The target is a predicted transcriptional regulator from bacteria, possibly a single domain of it.

Target sequence: MNDELAQVFGYESAEDYKRSMAEREELHTKSEKLYGKQPNEWPTITINWDYRPESQRYCFDGLSKSEFDEFYPNGLVLGHMPLKEFDRYLCHFSRRDGDELWKVGSQSKLAKMIVYLSEGKPITPPVIKPVENSEVIFQGGHHRYAVAKAIGLGEIPIYAYRESVDELNRFMNIRWA

Starting minibinder sequence: MTADEEAEEMREILIFKAEDSDIDDEQLKLRMAIVFRYWKKKYGNDPEQVKKLLEVLEEIKNQ

Backbone model:
């Protein structure tokens, strides 16, 4: 691994990549005991949402700043909505109803997300886009949303593309920032 | 680092991101396009190296 190759994958340097891989391995190890556990068995979580514009690139697999500016020149628009109301608009690909918490998506990613958030680390809001039948799909953030829902968060922050705002407003009551 | 070593490391990282990342197919395609642009800039005059990367990207796409 060299700096140039690391930067192709959104890391600042080879050293940043190496550190990130070590952190991921530690997170994986800590998370193994959480598989299948209900929220009352989780460590305490208070989600530290990161709304800074410079952090938006982390919604997209850690794009470099120049790549994010190239592909998303209008950025993402922050909105807020009561979580229970928002949840009704999720298409089935993005839903986790009833006892589906550990049955949908990746158990490994969910467990790692629980540990990550329990350590108070910052995280970007989930990204949505509209789909057919007045529903939305996650483009990223399935597991951070699953944790937010499971711990009973009252209000959910969301990102949307600027181009989607008018369509979303036709069927959702989002409070845009 | 040789081109062959770089290609194998990129393959491993792309497989890891496709399996472990919380991204959809559109975002994966974007990452693959960025990787291809880098490779073409660095090795675009070597048909075997371009062929190697295209095989890796096709493997990831067909998962």

All structures and binding outcomes here are computed predictions, with no measured affinities behind them.

## Design 1

In the starting binder, our first template, Lys17 touches target Phe9 and forms a salt bridge with Asp61, while binder Gln27 rests on target Phe60. Could changing Lys17 to His and Gln27 to Ser cost the binder some of its grip?

Yes, the predicted grip loosens. His17 keeps Phe9 and hydrogen-bonds to target Tyr11, and Ser27 bonds to the backbone of target Gln139. Losing the salt bridge or the Phe60 contact may outweigh these gains, but neither substitution is tested alone.

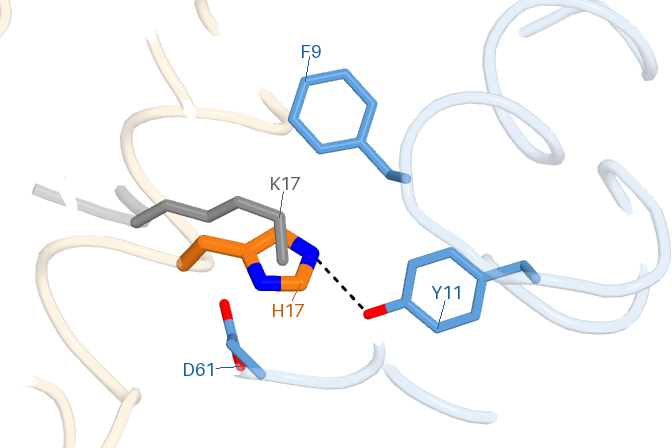
Lys17 to His, with the old side chain gray, the new one orange, and target Phe9, Tyr11 and Asp61 blue. In every panel, a dashed line is a polar contact in that particular model; the description keeps to bonds found in a majority of the models.

## Design 2

Phe16, in the binder's first helix, lies against target Met21 and Arg24. Is Phe16 to Met bad news for binding?

No, it is good news: predicted binding rises. Met16 keeps both partners, and the binder's backbone at Ala18 and Glu19 gains hydrogen bonds to target Lys109. Flexible methionine may fit this surface more easily than a rigid ring. This design becomes the template.

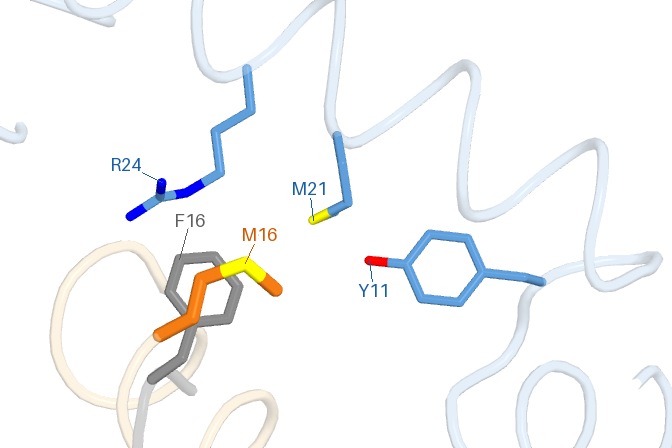
Phe16 to Met, beside target Tyr11, Met21 and Arg24.

## Design 3

Ser21, in the loop between the binder's helices, hydrogen-bonds through its backbone to target Lys109. Would Ser21 to Glu be expected to raise or lower binding?

Neither; it would likely leave binding unchanged. Glu21 leans on target Ser106 and Lys109, while binder Asp20 trades salt bridges with target Arg24 and Lys112 for one with Lys109. Gains and losses may cancel, and the template keeps Ser21.

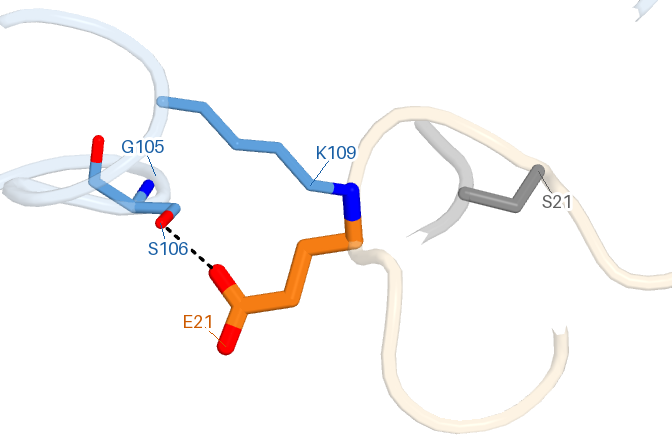
Ser21 to Glu near target Ser106 and Lys109, with the old binder overlaid on the new pose.

## Design 4

Binder Asp22 hydrogen-bonds to the target backbone from Gly141 to Arg144 and pairs with the charge of Arg144. Does the Asp22 to Asn variant bind more tightly or more loosely than the template?

Neither; it is predicted to bind about as well. Asn22 loses the salt bridge but hydrogen-bonds to target His142 and His143, suggesting that a negative charge is optional here. Asp22 stays.

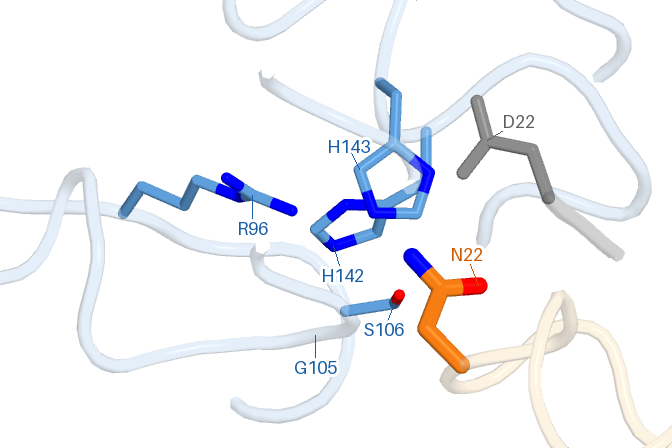
Asp22 to Asn near target His142 and His143, with the old binder overlaid on the new pose.

## Design 5

Binder Glu6 touches target Leu5, while binder Gln27 rests on target Phe60 and hydrogen-bonds to Tyr72. Is binding diminished by Glu6 to Met together with Gln27 to Ile?

Yes, predicted binding is greatly diminished, and the pair is dropped. The binder cannot be placed reliably, so its new contacts are unknown. Isoleucine's side chain cannot make the Tyr72 hydrogen bond, which may matter, though either substitution could be responsible.

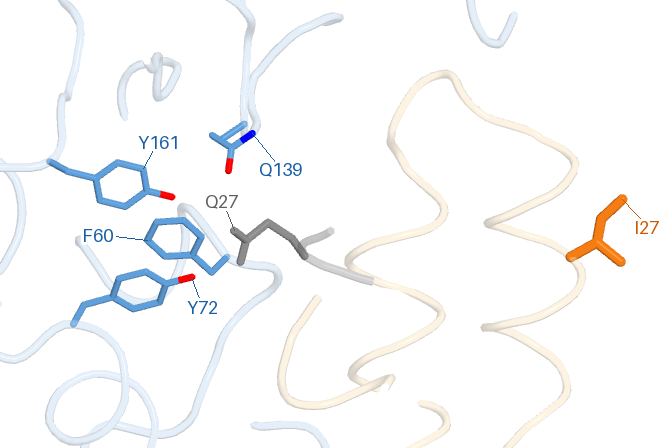
Gln27 to Ile, overlaid on the template's pose near target Phe60, Tyr72 and Gln139.

## Design 6

Leu14, in the binder's first helix, sits against target Phe9. Should Leu14 to Trp be considered a downgrade from the template?

Yes, it is a predicted downgrade, so Leu14 stays. Trp14 still touches only Phe9, while binder Lys17 loses its salt bridge to target Asp61 and bonds to the target backbone instead. The bulky ring may disturb its neighbors without reaching any new partner.

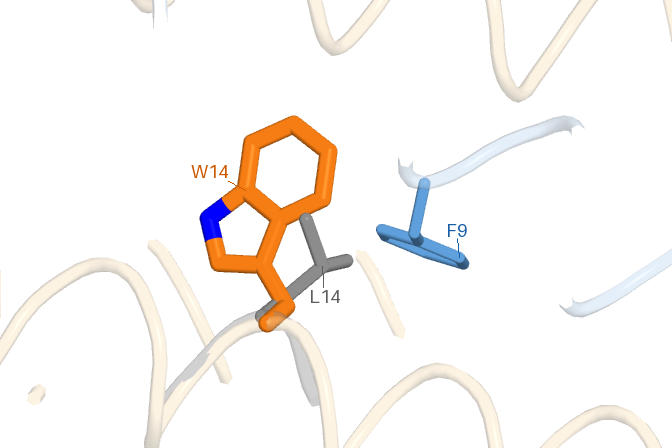
Leu14 to Trp, beside target Phe9.

## Design 7

Glu19, near the end of the binder's first helix, makes a backbone hydrogen bond to target Lys109. Could Glu19 to Arg loosen the binder's grip?

No, the modelled grip stays as before. Arg19 finds no lasting partner, and binder Ala18 also lets go of Lys109. These backbone bonds seem to contribute little, and even a charge reversal is tolerated. The template is unchanged.

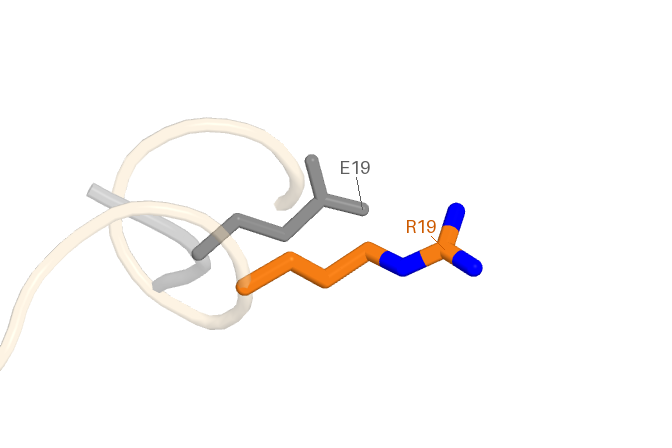
Glu19 to Arg, with the old binder overlaid on the new pose and no target residue close enough to draw.

## Design 8

Ile13, in the binder's first helix, nestles against the rings of target Phe9 and Tyr17. Is Ile13 to Val bad news for binding?

No, the prediction is neutral. Valine is one carbon smaller but reaches both rings, which probably preserves the useful hydrophobic contact. The template keeps Ile13.

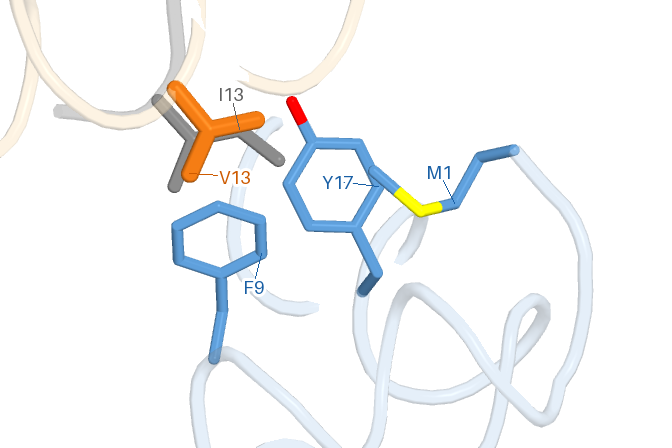
Ile13 to Val, beside target Met1, Phe9 and Tyr17.

## Design 9

Ile13 to Thr puts a hydroxyl group where the binder's isoleucine meets target Phe9 and Tyr17. Would you expect that to raise or lower binding?

Neither; computed binding is about level, and Ile13 stays. Thr13 still touches Phe9 and now hydrogen-bonds to Tyr17. Having a partner for the hydroxyl may offset the smaller nonpolar surface.

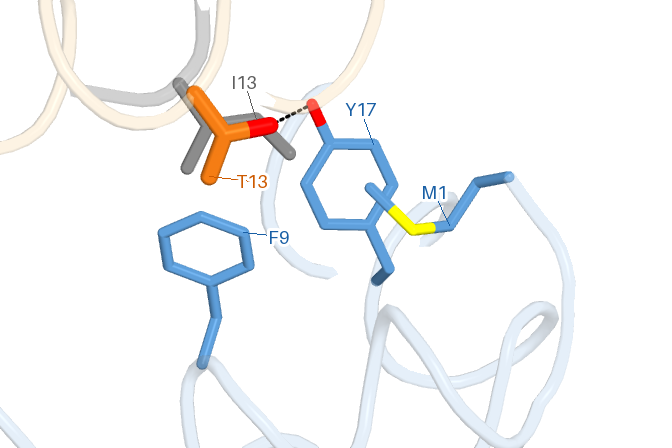
Ile13 to Thr, beside target Met1, Phe9 and Tyr17.

## Design 10

Asp24, in the binder's loop, hydrogen-bonds to target Gln139, and Ile34, in its second helix, lies against target Glu67 and Phe71. With Asp24 to Glu and Ile34 to Thr, is binding tighter or looser?

It is predicted to be far looser, and neither substitution is kept. No trustworthy arrangement of the complex emerges. A longer side chain might misalign the Gln139 contact, or polar threonine might suit Phe71 poorly, but the two effects cannot be separated.

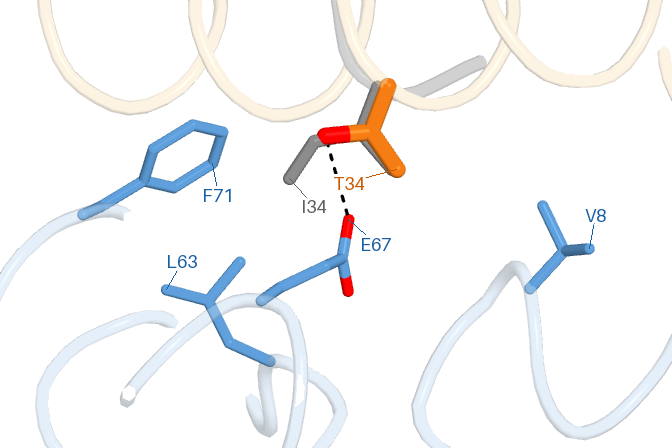
Ile34 to Thr, near target Val8, Leu63, Glu67 and Phe71.

## Design 11

The binder's first residue, Met1, touches the target's own Met1. Is binding diminished in the Met1 to Gln variant?

No, predicted binding is undiminished. Gln1 only grazes target Met1 and Asn2, so contact between these chain ends probably adds little. The template stays as it is.

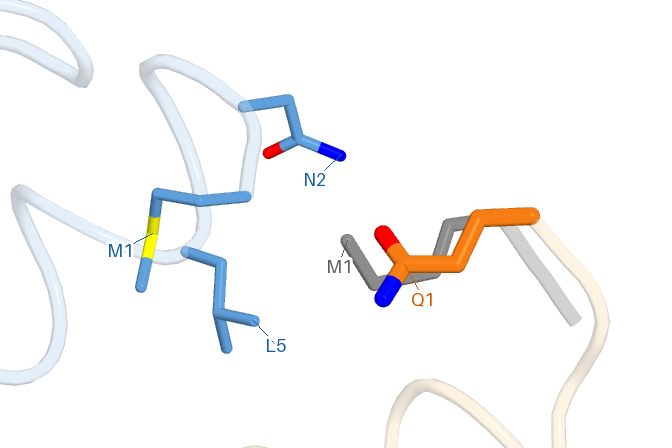
Binder Met1 to Gln, near target Met1, Asn2 and Leu5.

## Design 12

Binder Asp22 holds a web of hydrogen bonds to target residues Gly141 through Arg144. Should Asp22 to Ser count as a downgrade?

No, it is essentially a lateral move in the prediction, and is not carried forward. Ser22 merely brushes target Lys109 and His143. The contacts do not explain why losing so much costs so little.

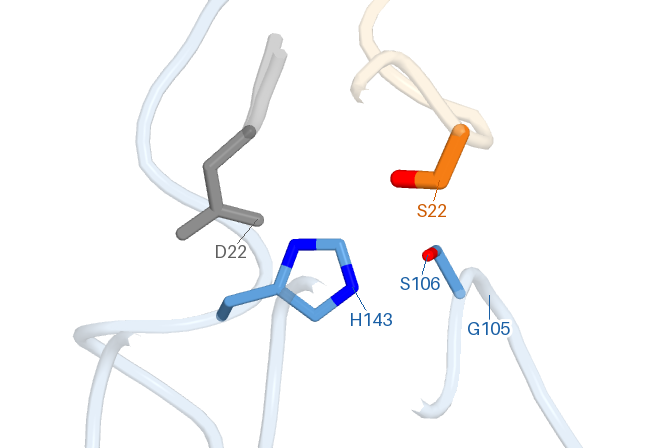
Asp22 to Ser near target Gly105, Ser106 and His143, with the old binder overlaid on the new pose.

## Design 13

Arg31, in the binder's second helix, touches target Phe9, bonds to the target backbone and forms salt bridges with Asp61 and Glu67. Binder Asp22 still holds target Gly141 through Arg144. Could Asp22 to Glu with Arg31 to Gln cost some grip?

No, the predicted grip holds steady, and the template is unchanged. Glu22 retains most of aspartate's contacts, while Gln31 keeps only Phe9. Arginine's salt bridges may be dispensable, or the substitutions may offset each other.

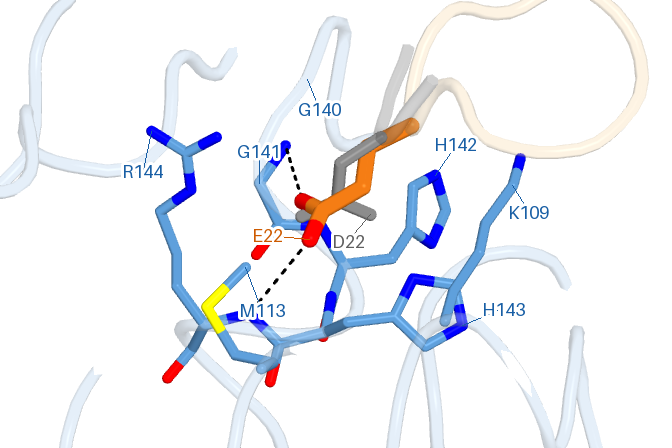
Asp22 to Glu, beside target Gly141, His142, His143 and Arg144.

## Design 14

Met10, in the binder's first helix, rests on target Leu5 and Phe9. Is Met10 to Ile bad news for binding?

No, the news is good: modelled binding rises. Ile10 touches the same residues, and binder Ala18 and Glu19 lose their bonds to target Lys109, so the contacts alone do not explain the gain. Less flexible isoleucine may give up less freedom on settling into this hydrophobic patch. Ile10 joins Met16 in the template.

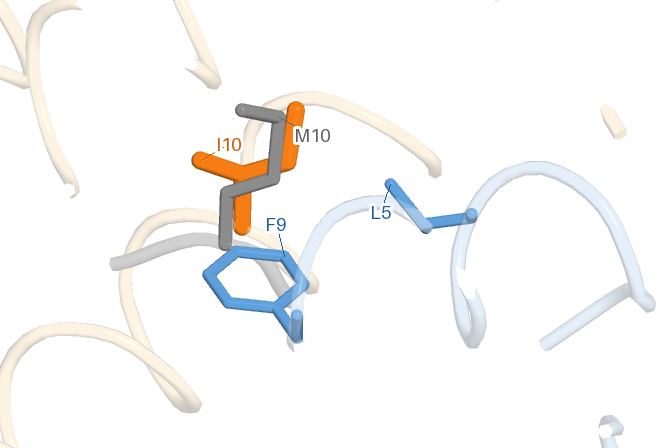
Met10 to Ile, beside target Leu5 and Phe9.

## Design 15

Binder Glu6 now only skims target Leu5, while Glu26, in the binder's second helix, forms a salt bridge with target Lys129. Would Glu6 to Leu with Glu26 to Ser be expected to raise or lower binding?

Lower it, most likely, and by a lot, so the template stands. The modelled placement is too uncertain to show contacts. The missing salt bridge is one possible cause. A hydrophobic residue at position 6, as in design 5, is another, but neither is isolated.

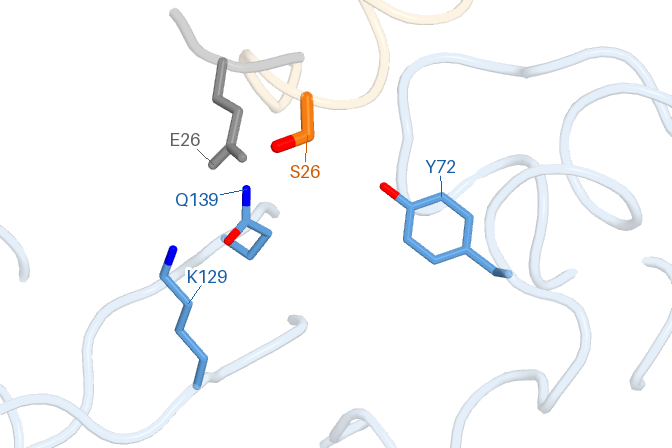
Glu26 to Ser, overlaid on the template's pose near target Tyr72, Lys129 and Gln139.

## Design 16

In the binder's loop, Asp22 engages target Gly141 through Arg144, and Ile23 leans on target Asp61. With Asp22 to Glu and Ile23 to Asn, does the binder hold more tightly or more loosely?

More tightly, by prediction, and both substitutions enter the template. Glu22 loses the Arg144 salt bridge but bonds to target Gly141, His142, His143 and Asp61. Asn23 hydrogen-bonds to target Asp61, Gln139 and the backbone of Cys59, while binder Lys17 gives up its salt bridge to Asp61. An amide plausibly suits these polar surroundings better than isoleucine, although the credit belongs to the pair.

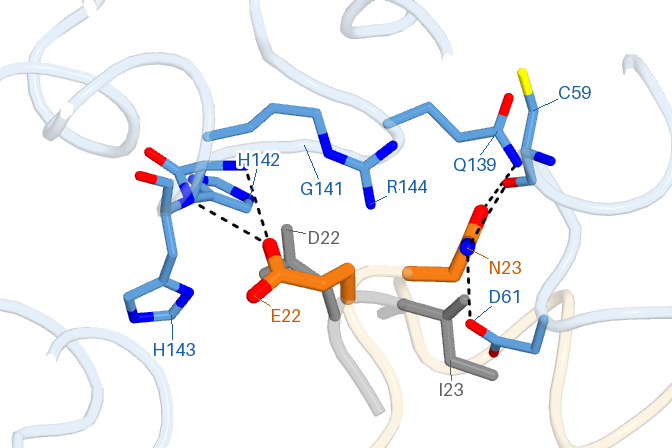
Asp22 to Glu and Ile23 to Asn, among target Cys59, Asp61, Gln139 and Gly141 through Arg144.

## Design 17

Binder Arg31 now touches target Phe9 and hydrogen-bonds to the backbones of Phe9 and Asp61. Is binding diminished by Arg31 to Gln alone?

No, computed binding is about the same, and Arg31 stays. Gln31 keeps the Phe9 contact and bonds to the backbone of target Val8. As design 13 hints, this position seems not to need a positive charge.

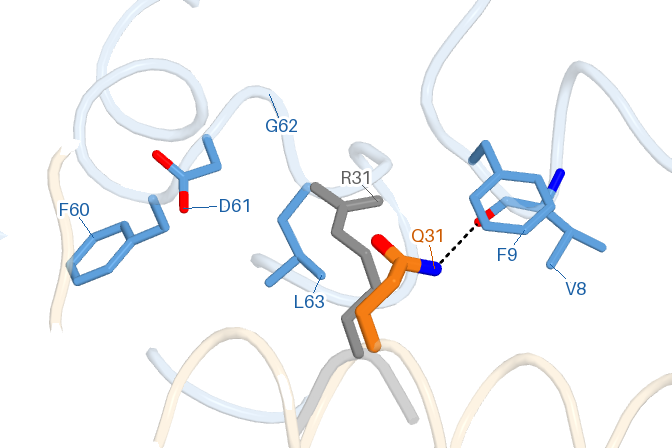
Arg31 to Gln, near target Val8, Phe9 and Asp61.

## What this target wants from a binder

The best overall is design 16, predicted to bind far better than the start. It carries Met10 to Ile, Phe16 to Met, Asp22 to Glu and Ile23 to Asn.

Final sequence: MTADEEAEEIREILIMKAEDSENDDEQLKLRMAIVFRYWKKKYGNDPEQVKKLLEVLEEIKNQ

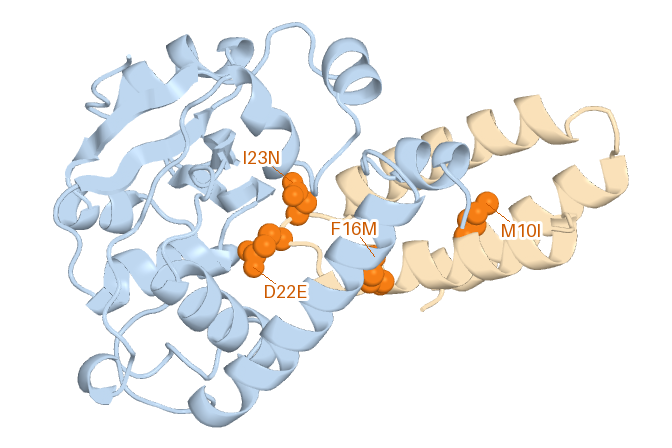
The final complex, with the target pale blue, the binder pale orange and the substituted side chains as orange spheres.

The predictions favor medium-sized hydrophobic side chains around target Leu5, Phe9 and Tyr17, supplied by binder Ile10, Ile13, Leu14 and Val35. Position 13 also accepts valine or threonine, but tryptophan at 14 is disfavored. Against target Met21 and Arg24, methionine does better than phenylalanine at binder position 16.

In the binder's loop, they favor the polar pair Glu22 and Asn23, hydrogen-bonding to target Asp61, Gln139 and Gly141 through His143. Position 22 alone is tolerant, and the substitutions tried at binder positions 1, 19, 21 and 31 make little difference.

They also favor keeping Gln27 and Ile34 in the binder's second helix, against target Phe60, Tyr72 and Phe71, along with binder Glu6, Lys17, Asp24 and Glu26. That advice is less certain, because these residues change only in pairs. The largest predicted losses, and so the combinations most worth avoiding, come from Glu24 with Thr34, Met6 with Ile27, and Leu6 with Ser26.